The target was a ChrR-like cupin domain-containing protein from Piscirickettsiaceae, possibly just one domain of it: MFVIKSEDNEYVESGIDGISQSSLWDNGTNGGTSLVRLKANAYFPSHSHPGWEQAYVLAGTINVGNVTLNKGDYLFAEPGDIHDARALEDTELLVFTEKGIELLENS

The starting design was a 90-residue minibinder: MEEEIRYMLREADKAEALAEKYLGKVGLAERVLKAVRVVRKLVEKIRAVDPSTEAGRHQARRLMSVLRLAFAYLMYLLKKMKREIRELNQ

Predicted starting complex, target first:
């Protein structure tokens, strides 16, 4: 068992414009748990999922592919799913991936 | 960890050189240069943690997770920039 206190929860730039991230746990298979902050209109390019992904919207509103998610909404993406994402307002997610993601050139 | 970081920094140096050569000629060059700076900043943060404590080692792993995403994004932008360069030269 380990704990990350909120004061130890530093967000750093991801390189993707308007998107910052605080990793909470590395699962050893290129996945894990992260908190993700997206500024309004931030765009996460189209990517594939070698494993599953789970996301929970803590605040804000985000389009994931063709689906709009609001605060309190939950997403499960199966291995092989491909989607992009665009924040419609300042948004915060809790994200879990089994095996990370792979960015796609055509996004 | 250190070997992976050295590889990423070498690739970032190559990406920077190519982007500087095409700055003002292809639209993605500035974005590639920004992504290089983010990768380098994350490496600086990782190297600043105290490796003698478990808290420091844990923080380094957390930063490394974000560095892998930042590097993946840099490589994604670099591939797109290389495509733009090829189209420019047609």

The site spanned target strand residues Q21, S23 to D26 and F44, plus loops including E10 to I16, P45 and I101 to N106. The binder's second helix lay along the E10 to I16 loop, while its third ran from target F2, across the strands, to E105. All structures and outcomes here were computed rather than measured, so the binding effects may be mistaken.

## Variant 1: positions 62, 73 and 83

R62->A, Y73->P and R83->E were predicted to be severely damaging, and the binder could not be placed reliably. Binder R62 had hydrogen-bonded to target S22 and S23, Y73 had rested against G15, I16, P45 and L103, and R83 had paired with E105. Truncation, a helix-breaking proline and a charge reversal were all plausible causes.

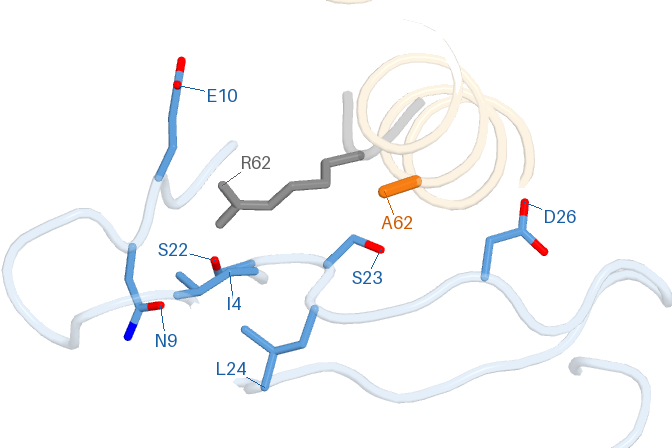
R62->A near target I4, S22 and S23, with the old side chain gray, the new one orange and target residues blue. Only one of the repeated predictions is pictured each time, with dashes for its possible hydrogen bonds; the text goes by what most predictions agree on, which may be fewer bonds.

## Variant 2: positions 59, 62 and 73

Q59->Y, R62->A and Y73->Q scored far below the start, again without a trustworthy complex. Binder Q59 had only grazed target E10, so losing the well-connected arginine and tyrosine seemed the likelier problem, even without a proline.

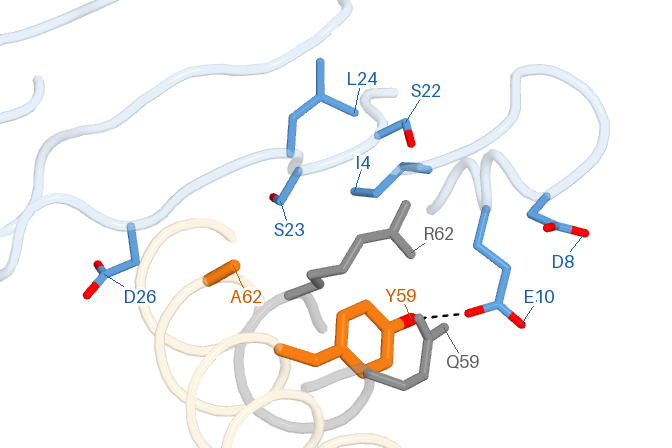
R62->A and Q59->Y beside target I4, E10 and S23.

## Variant 3: positions 69 and 73

With L69->H and Y73->M, predicted binding was much weaker and the binder's placement uncertain. Binder L69 had sat against target S14 and F44. A polar histidine may have suited that partly greasy patch poorly, and flexible methionine may have been no substitute for a flat ring.

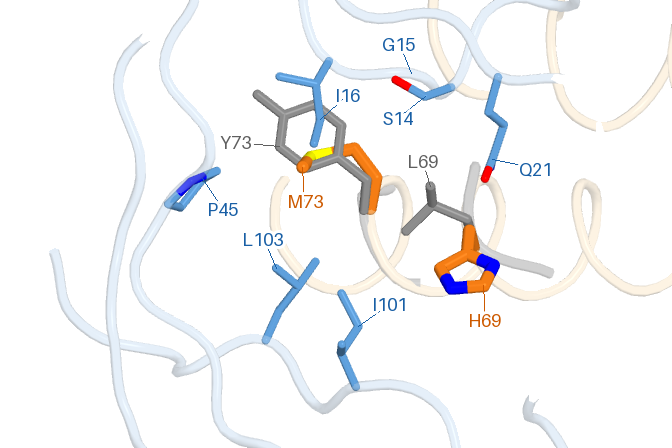
Y73->M and L69->H among target S14, G15, I16 and L103.

## Variant 4: positions 68 and 70

R68->M and A70->V scored far below the start. Binder M68 gave up the salt bridge to target D26 and merely brushed N30. V70 pressed closer to target S14, while binder V38 lost G15 and R62 lost its bond to S22. New salt bridges elsewhere apparently failed to compensate.

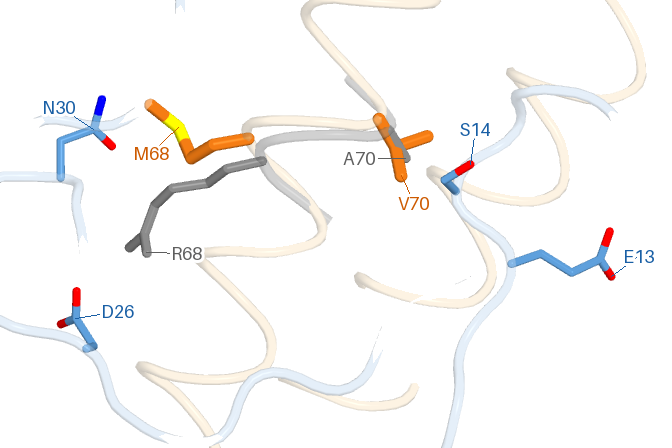
R68->M and A70->V with target S14, D26 and N30.

## Variant 5: positions 38 and 68

Predicted binding was weaker after V38->K and R68->K. Binder K38 added a salt bridge to target E13, but K68 bonded to N30 instead of D26, so keeping the charge did not keep the partner. Binder L42 and K45 also left target V12, suggesting that the second helix had shifted.

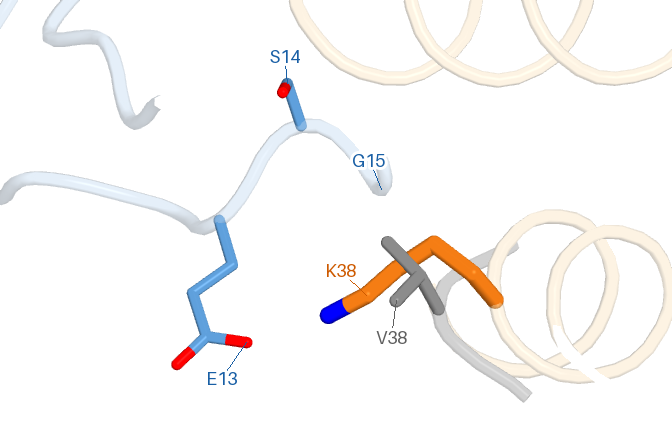
V38->K against target E13, S14 and G15.

## Variant 6: positions 38 and 62

The pairing of V38->K with R62->E was predicted to be very damaging. Binder K38 bonded to the backbone of target E13, and L42 and K45 again left V12. E62 lost the arginine's hydrogen bonds and brought a negative charge near target E10, where repulsion probably added to the cost.

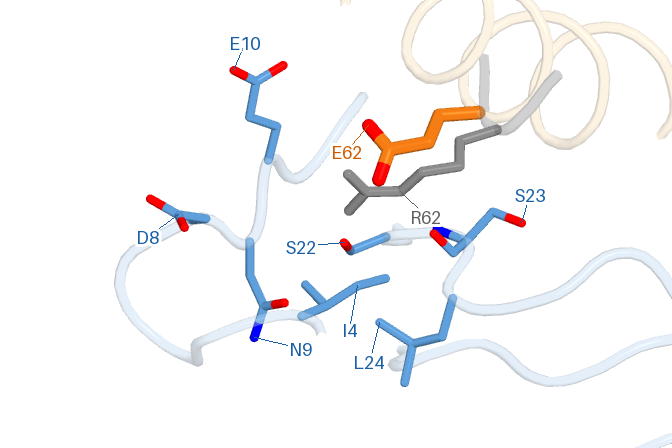
R62->E near target E10, S22 and S23.

## Variant 7: positions 63 and 69

L63->F and L69->F scored above the start. Binder F69 kept the leucine's contacts with target S14 and F44 and also reached I16 and I101, suggesting that the ring filled a hydrophobic hollow more completely. F63 settled against target E10 and V12, where leucine had made little contact. Either swap could have helped, and both were carried forward in the best design so far.

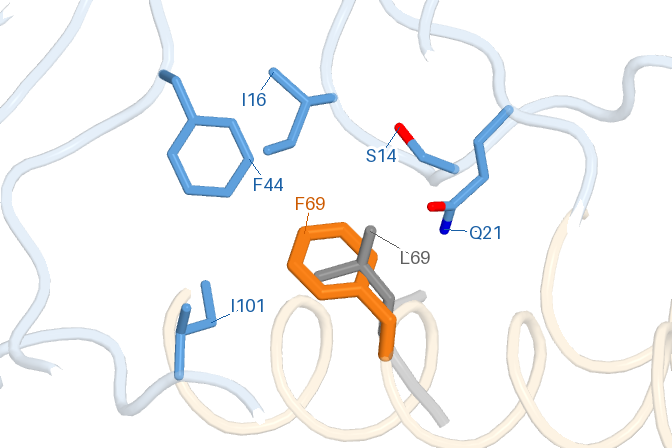
L69->F surrounded by target S14, I16, F44 and I101.

## Variant 8: positions 34, 59 and 72

K34->N, Q59->R and A72->K were together predicted to be advantageous. Binder R59 turned a glancing contact with target E10 into a salt bridge, and K72 reached the backbone of I101 with a hydrogen bond that alanine could not supply. These gains presumably outweighed the salt bridge to target D17 that N34 gave up. All three swaps joined the best design so far.

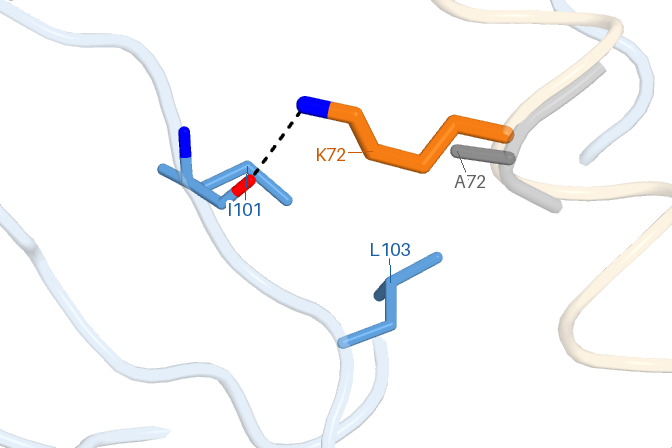
A72->K beside target I101 and L103.

## Variant 9: positions 59, 63 and 73

R59->H, F63->Y and Y73->L scored far below the best design so far. Binder H59 lost the salt bridge to target E10, while Y63 hydrogen-bonded to E10 but let go of V12. L73 kept the tyrosine's neighbors, G15, I16 and L103, so any cost there was not evident from the contacts.

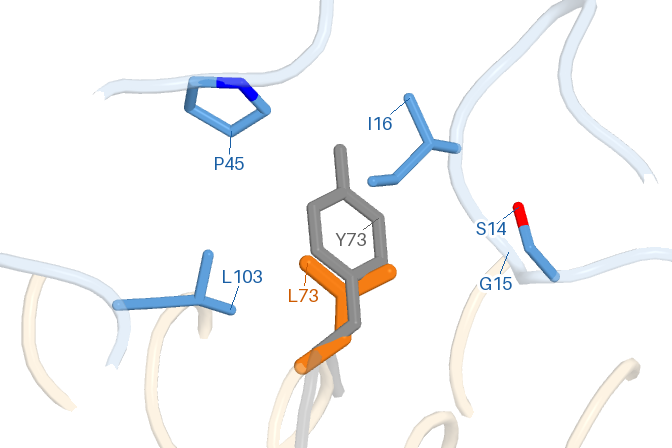
Y73->L next to target G15, I16 and L103.

## Variant 10: positions 66 and 80

V66->Y with K80->A made predicted binding weaker. Binder K80 had hardly engaged target E105. Y66 extended beyond V12 and Q21 to S22 and S23, but binder K45, H58 and R62 lost their contacts with target V12, F2 and I4, respectively. The large ring may have wedged its neighbors away.

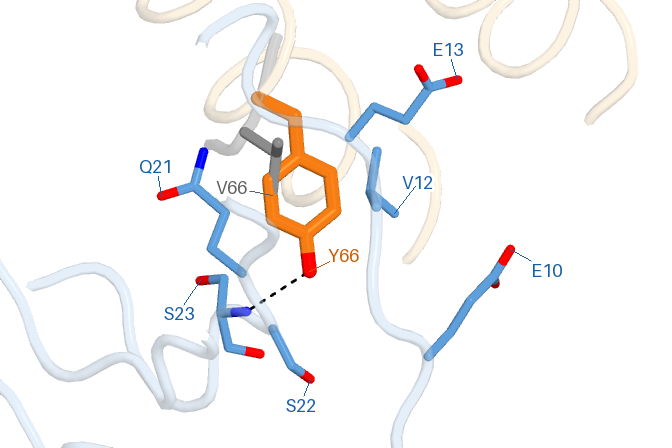
V66->Y among target V12, Q21, S22 and S23.

## Variant 11: positions 72 and 76

K72->F and Y76->I were predicted to be highly damaging. Binder F72 lay against target E102 and L103 but could not hydrogen-bond to the I101 backbone. I76 kept L103 while losing P45 and L104, probably because a short, branched side chain could not span the surface that tyrosine had covered.

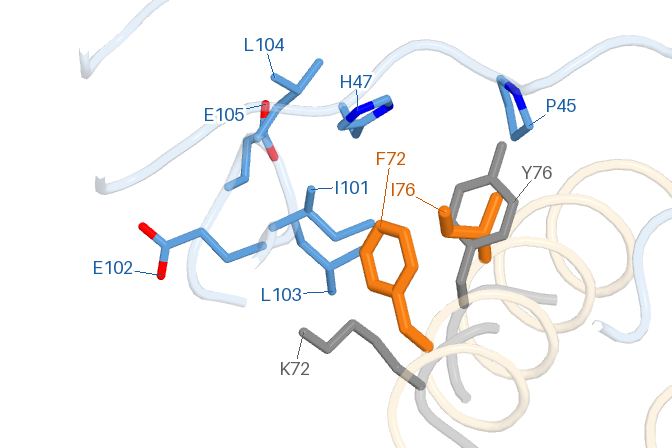
Y76->I and K72->F near target P45, I101, L103 and L104.

## Variant 12: positions 41, 76 and 79

K41->R, Y76->W and K79->H were predicted to be tolerated, scoring about level with the best design so far, and were not kept. Binder W76 still covered target P45 and L103 and bonded to the L104 backbone, consistent with a large aromatic suiting this spot. H79 hydrogen-bonded to target E105, while R41 lost the salt bridge to E13. Gains and losses may have canceled.

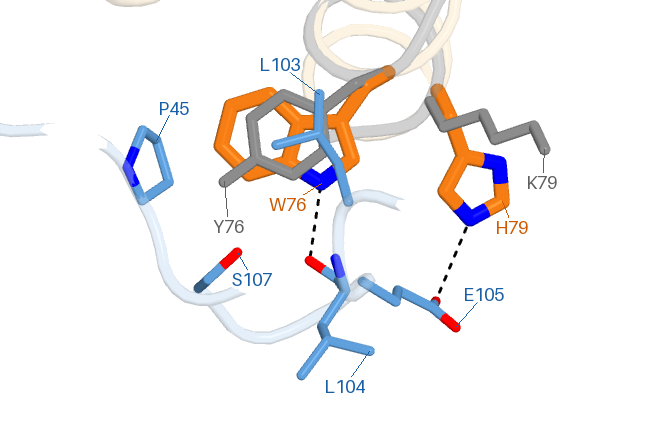
Y76->W and K79->H with target P45, L103, L104 and E105.

## Variant 13: positions 38, 58 and 62

V38->Y, H58->L and R62->S scored below the best design so far. Binder S62 still bonded to the backbone of target S23 but reached neither I4 nor S22, and L58 largely withdrew from F2 and I4. Y38 hydrogen-bonded to target E13, perhaps displacing binder K41, which lost its salt bridge there.

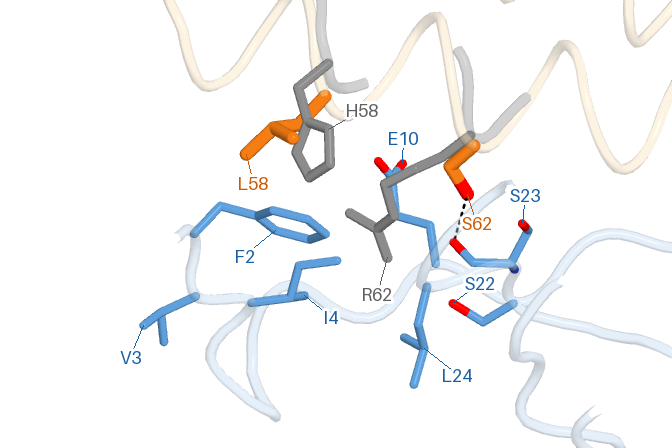
R62->S and H58->L facing target F2, I4 and S23.

## Variant 14: positions 63, 66 and 79

Predicted binding came out weaker for F63->W, V66->T and K79->R. Binder T66 kept valine's contacts with target V12 and Q21, and R79 gained a salt bridge to E105. However, W63 lost V12 and binder K41 lost E13, so the larger ring may have fitted that loop poorly.

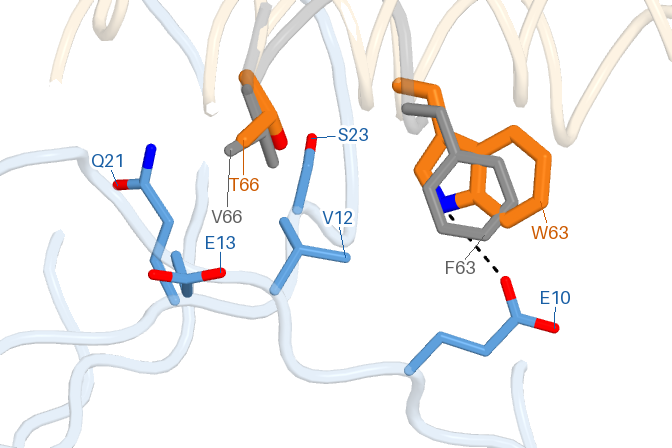
V66->T and F63->W beside target E10, V12 and Q21.

## Variant 15: positions 63 and 66

F63->L and V66->S scored above the best design so far and were both kept, restoring the original leucine. Both smaller side chains touched the target only lightly around V12, while binder R62 traded its bond to S22 for contact with L24. Relief of crowding was possible, but the contacts did not explain the gain. F63 was evidently dispensable in this setting, hinting that F69 had mattered more in variant 7.

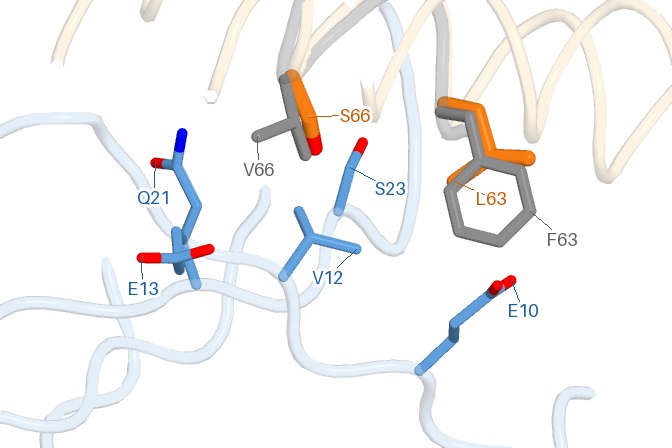
V66->S and F63->L near target E10, V12, Q21 and S23.

## Variant 16: positions 68, 70 and 72

After R68->K, A70->L and K72->V, predicted binding was far weaker. Binder K68 again failed to form a salt bridge with target D26, and V72 lost the hydrogen bond to I101. L70 added little, and binder V38 lost target G15, as in variant 4, where position 70 had also been enlarged.

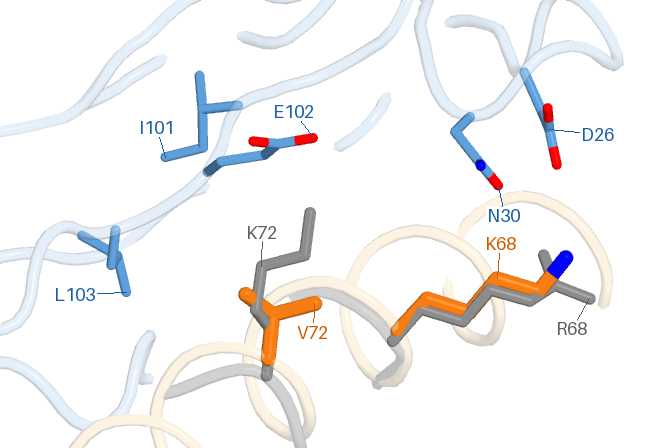
K72->V and R68->K with target D26, I101 and L103.

## Variant 17: positions 66, 69 and 73

S66->E, F69->L and Y73->Q fell far below the best design so far, leaving no dependable model of the complex. The variant removed the binder rings covering target I16, F44, I101 and L103, and introduced an acid facing an already acidic site. Either could have undermined the interface.

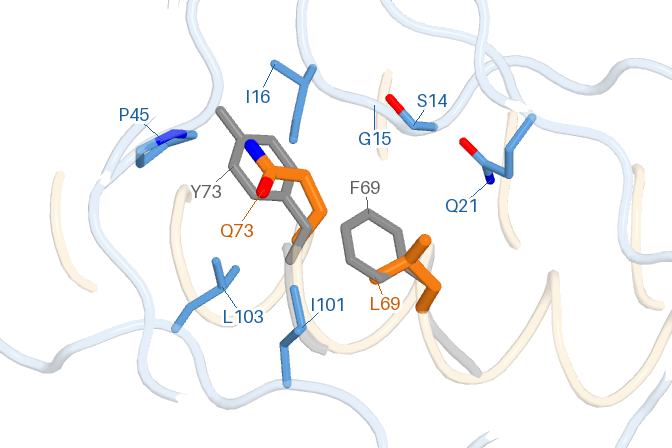
Y73->Q and F69->L around target I16, I101 and L103.

## Variant 18: positions 62 and 73

R62->H together with Y73->I was predicted to be damaging. Binder H62 hydrogen-bonded to target S23 and L24 but lost I4, and I73 kept the tyrosine's partners. The arginine's reach or charge may have mattered, though the contacts left the tyrosine's share unclear.

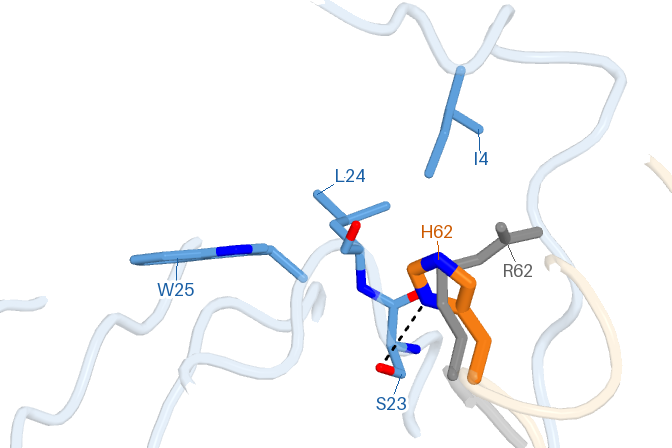
R62->H beside target I4, S23 and L24.

## Variant 19: positions 61, 62 and 73

R61->H, R62->N and Y73->N scored below the best design so far. Binder H61 leaned on target D26, and N62 bonded to the S23 and L24 backbone but again missed I4. N73 bonded to the G15 backbone while giving up I16 and L103, probably a poor exchange on a hydrophobic surface.

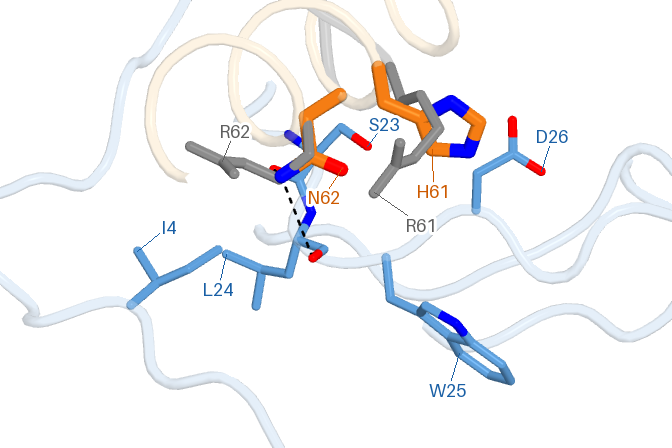
R62->N and R61->H near target I4, S23, L24 and D26.

## The final design and the target's preferences

The best design overall was variant 15: MEEEIRYMLREADKAEALAEKYLGKVGLAERVLNAVRVVRKLVEKIRAVDPSTEAGRHRARRLMSSLRFAFKYLMYLLKKMKREIRELNQ

It carried K34->N, Q59->R, V66->S, L69->F and A72->K, scored far above the start and had a confidently predicted interface.

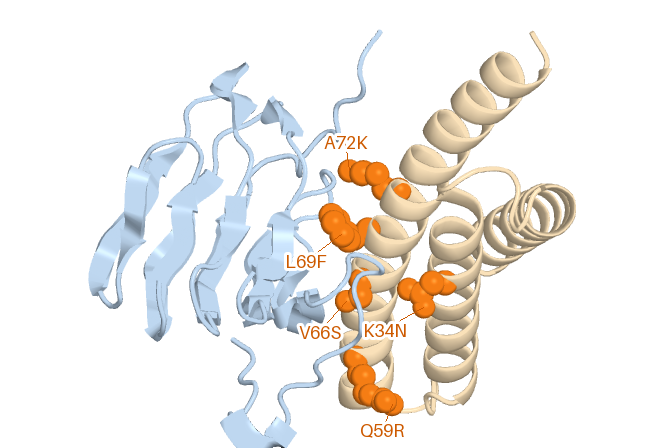
The whole final complex, with the target pale blue, the binder pale orange and side chains that differ from the start as orange spheres.

The predictions favored an aromatic core on the binder's third helix: F69 against target I16, F44 and I101, Y73 over G15, I16 and L103, and a large ring at 76 covering P45 and L103. Around it they favored long, positive side chains: R59 for target E10, R62 along I4, S23 and L24, R68 for D26 and K72 for the I101 backbone. Binder K41, K45, K79 and R83 supplied further salt bridges to target E13, E10 and E105.

Modest side chains fared best at binder positions 38, 63, 66 and 70, where extra contacts often came with losses nearby. The predictions argued against adding acids at this interface, substituting lysine for R68, and above all replacing R62 or Y73, since every variant that did so scored lower. Because the swaps always came in groups, each of these preferences remained an inference.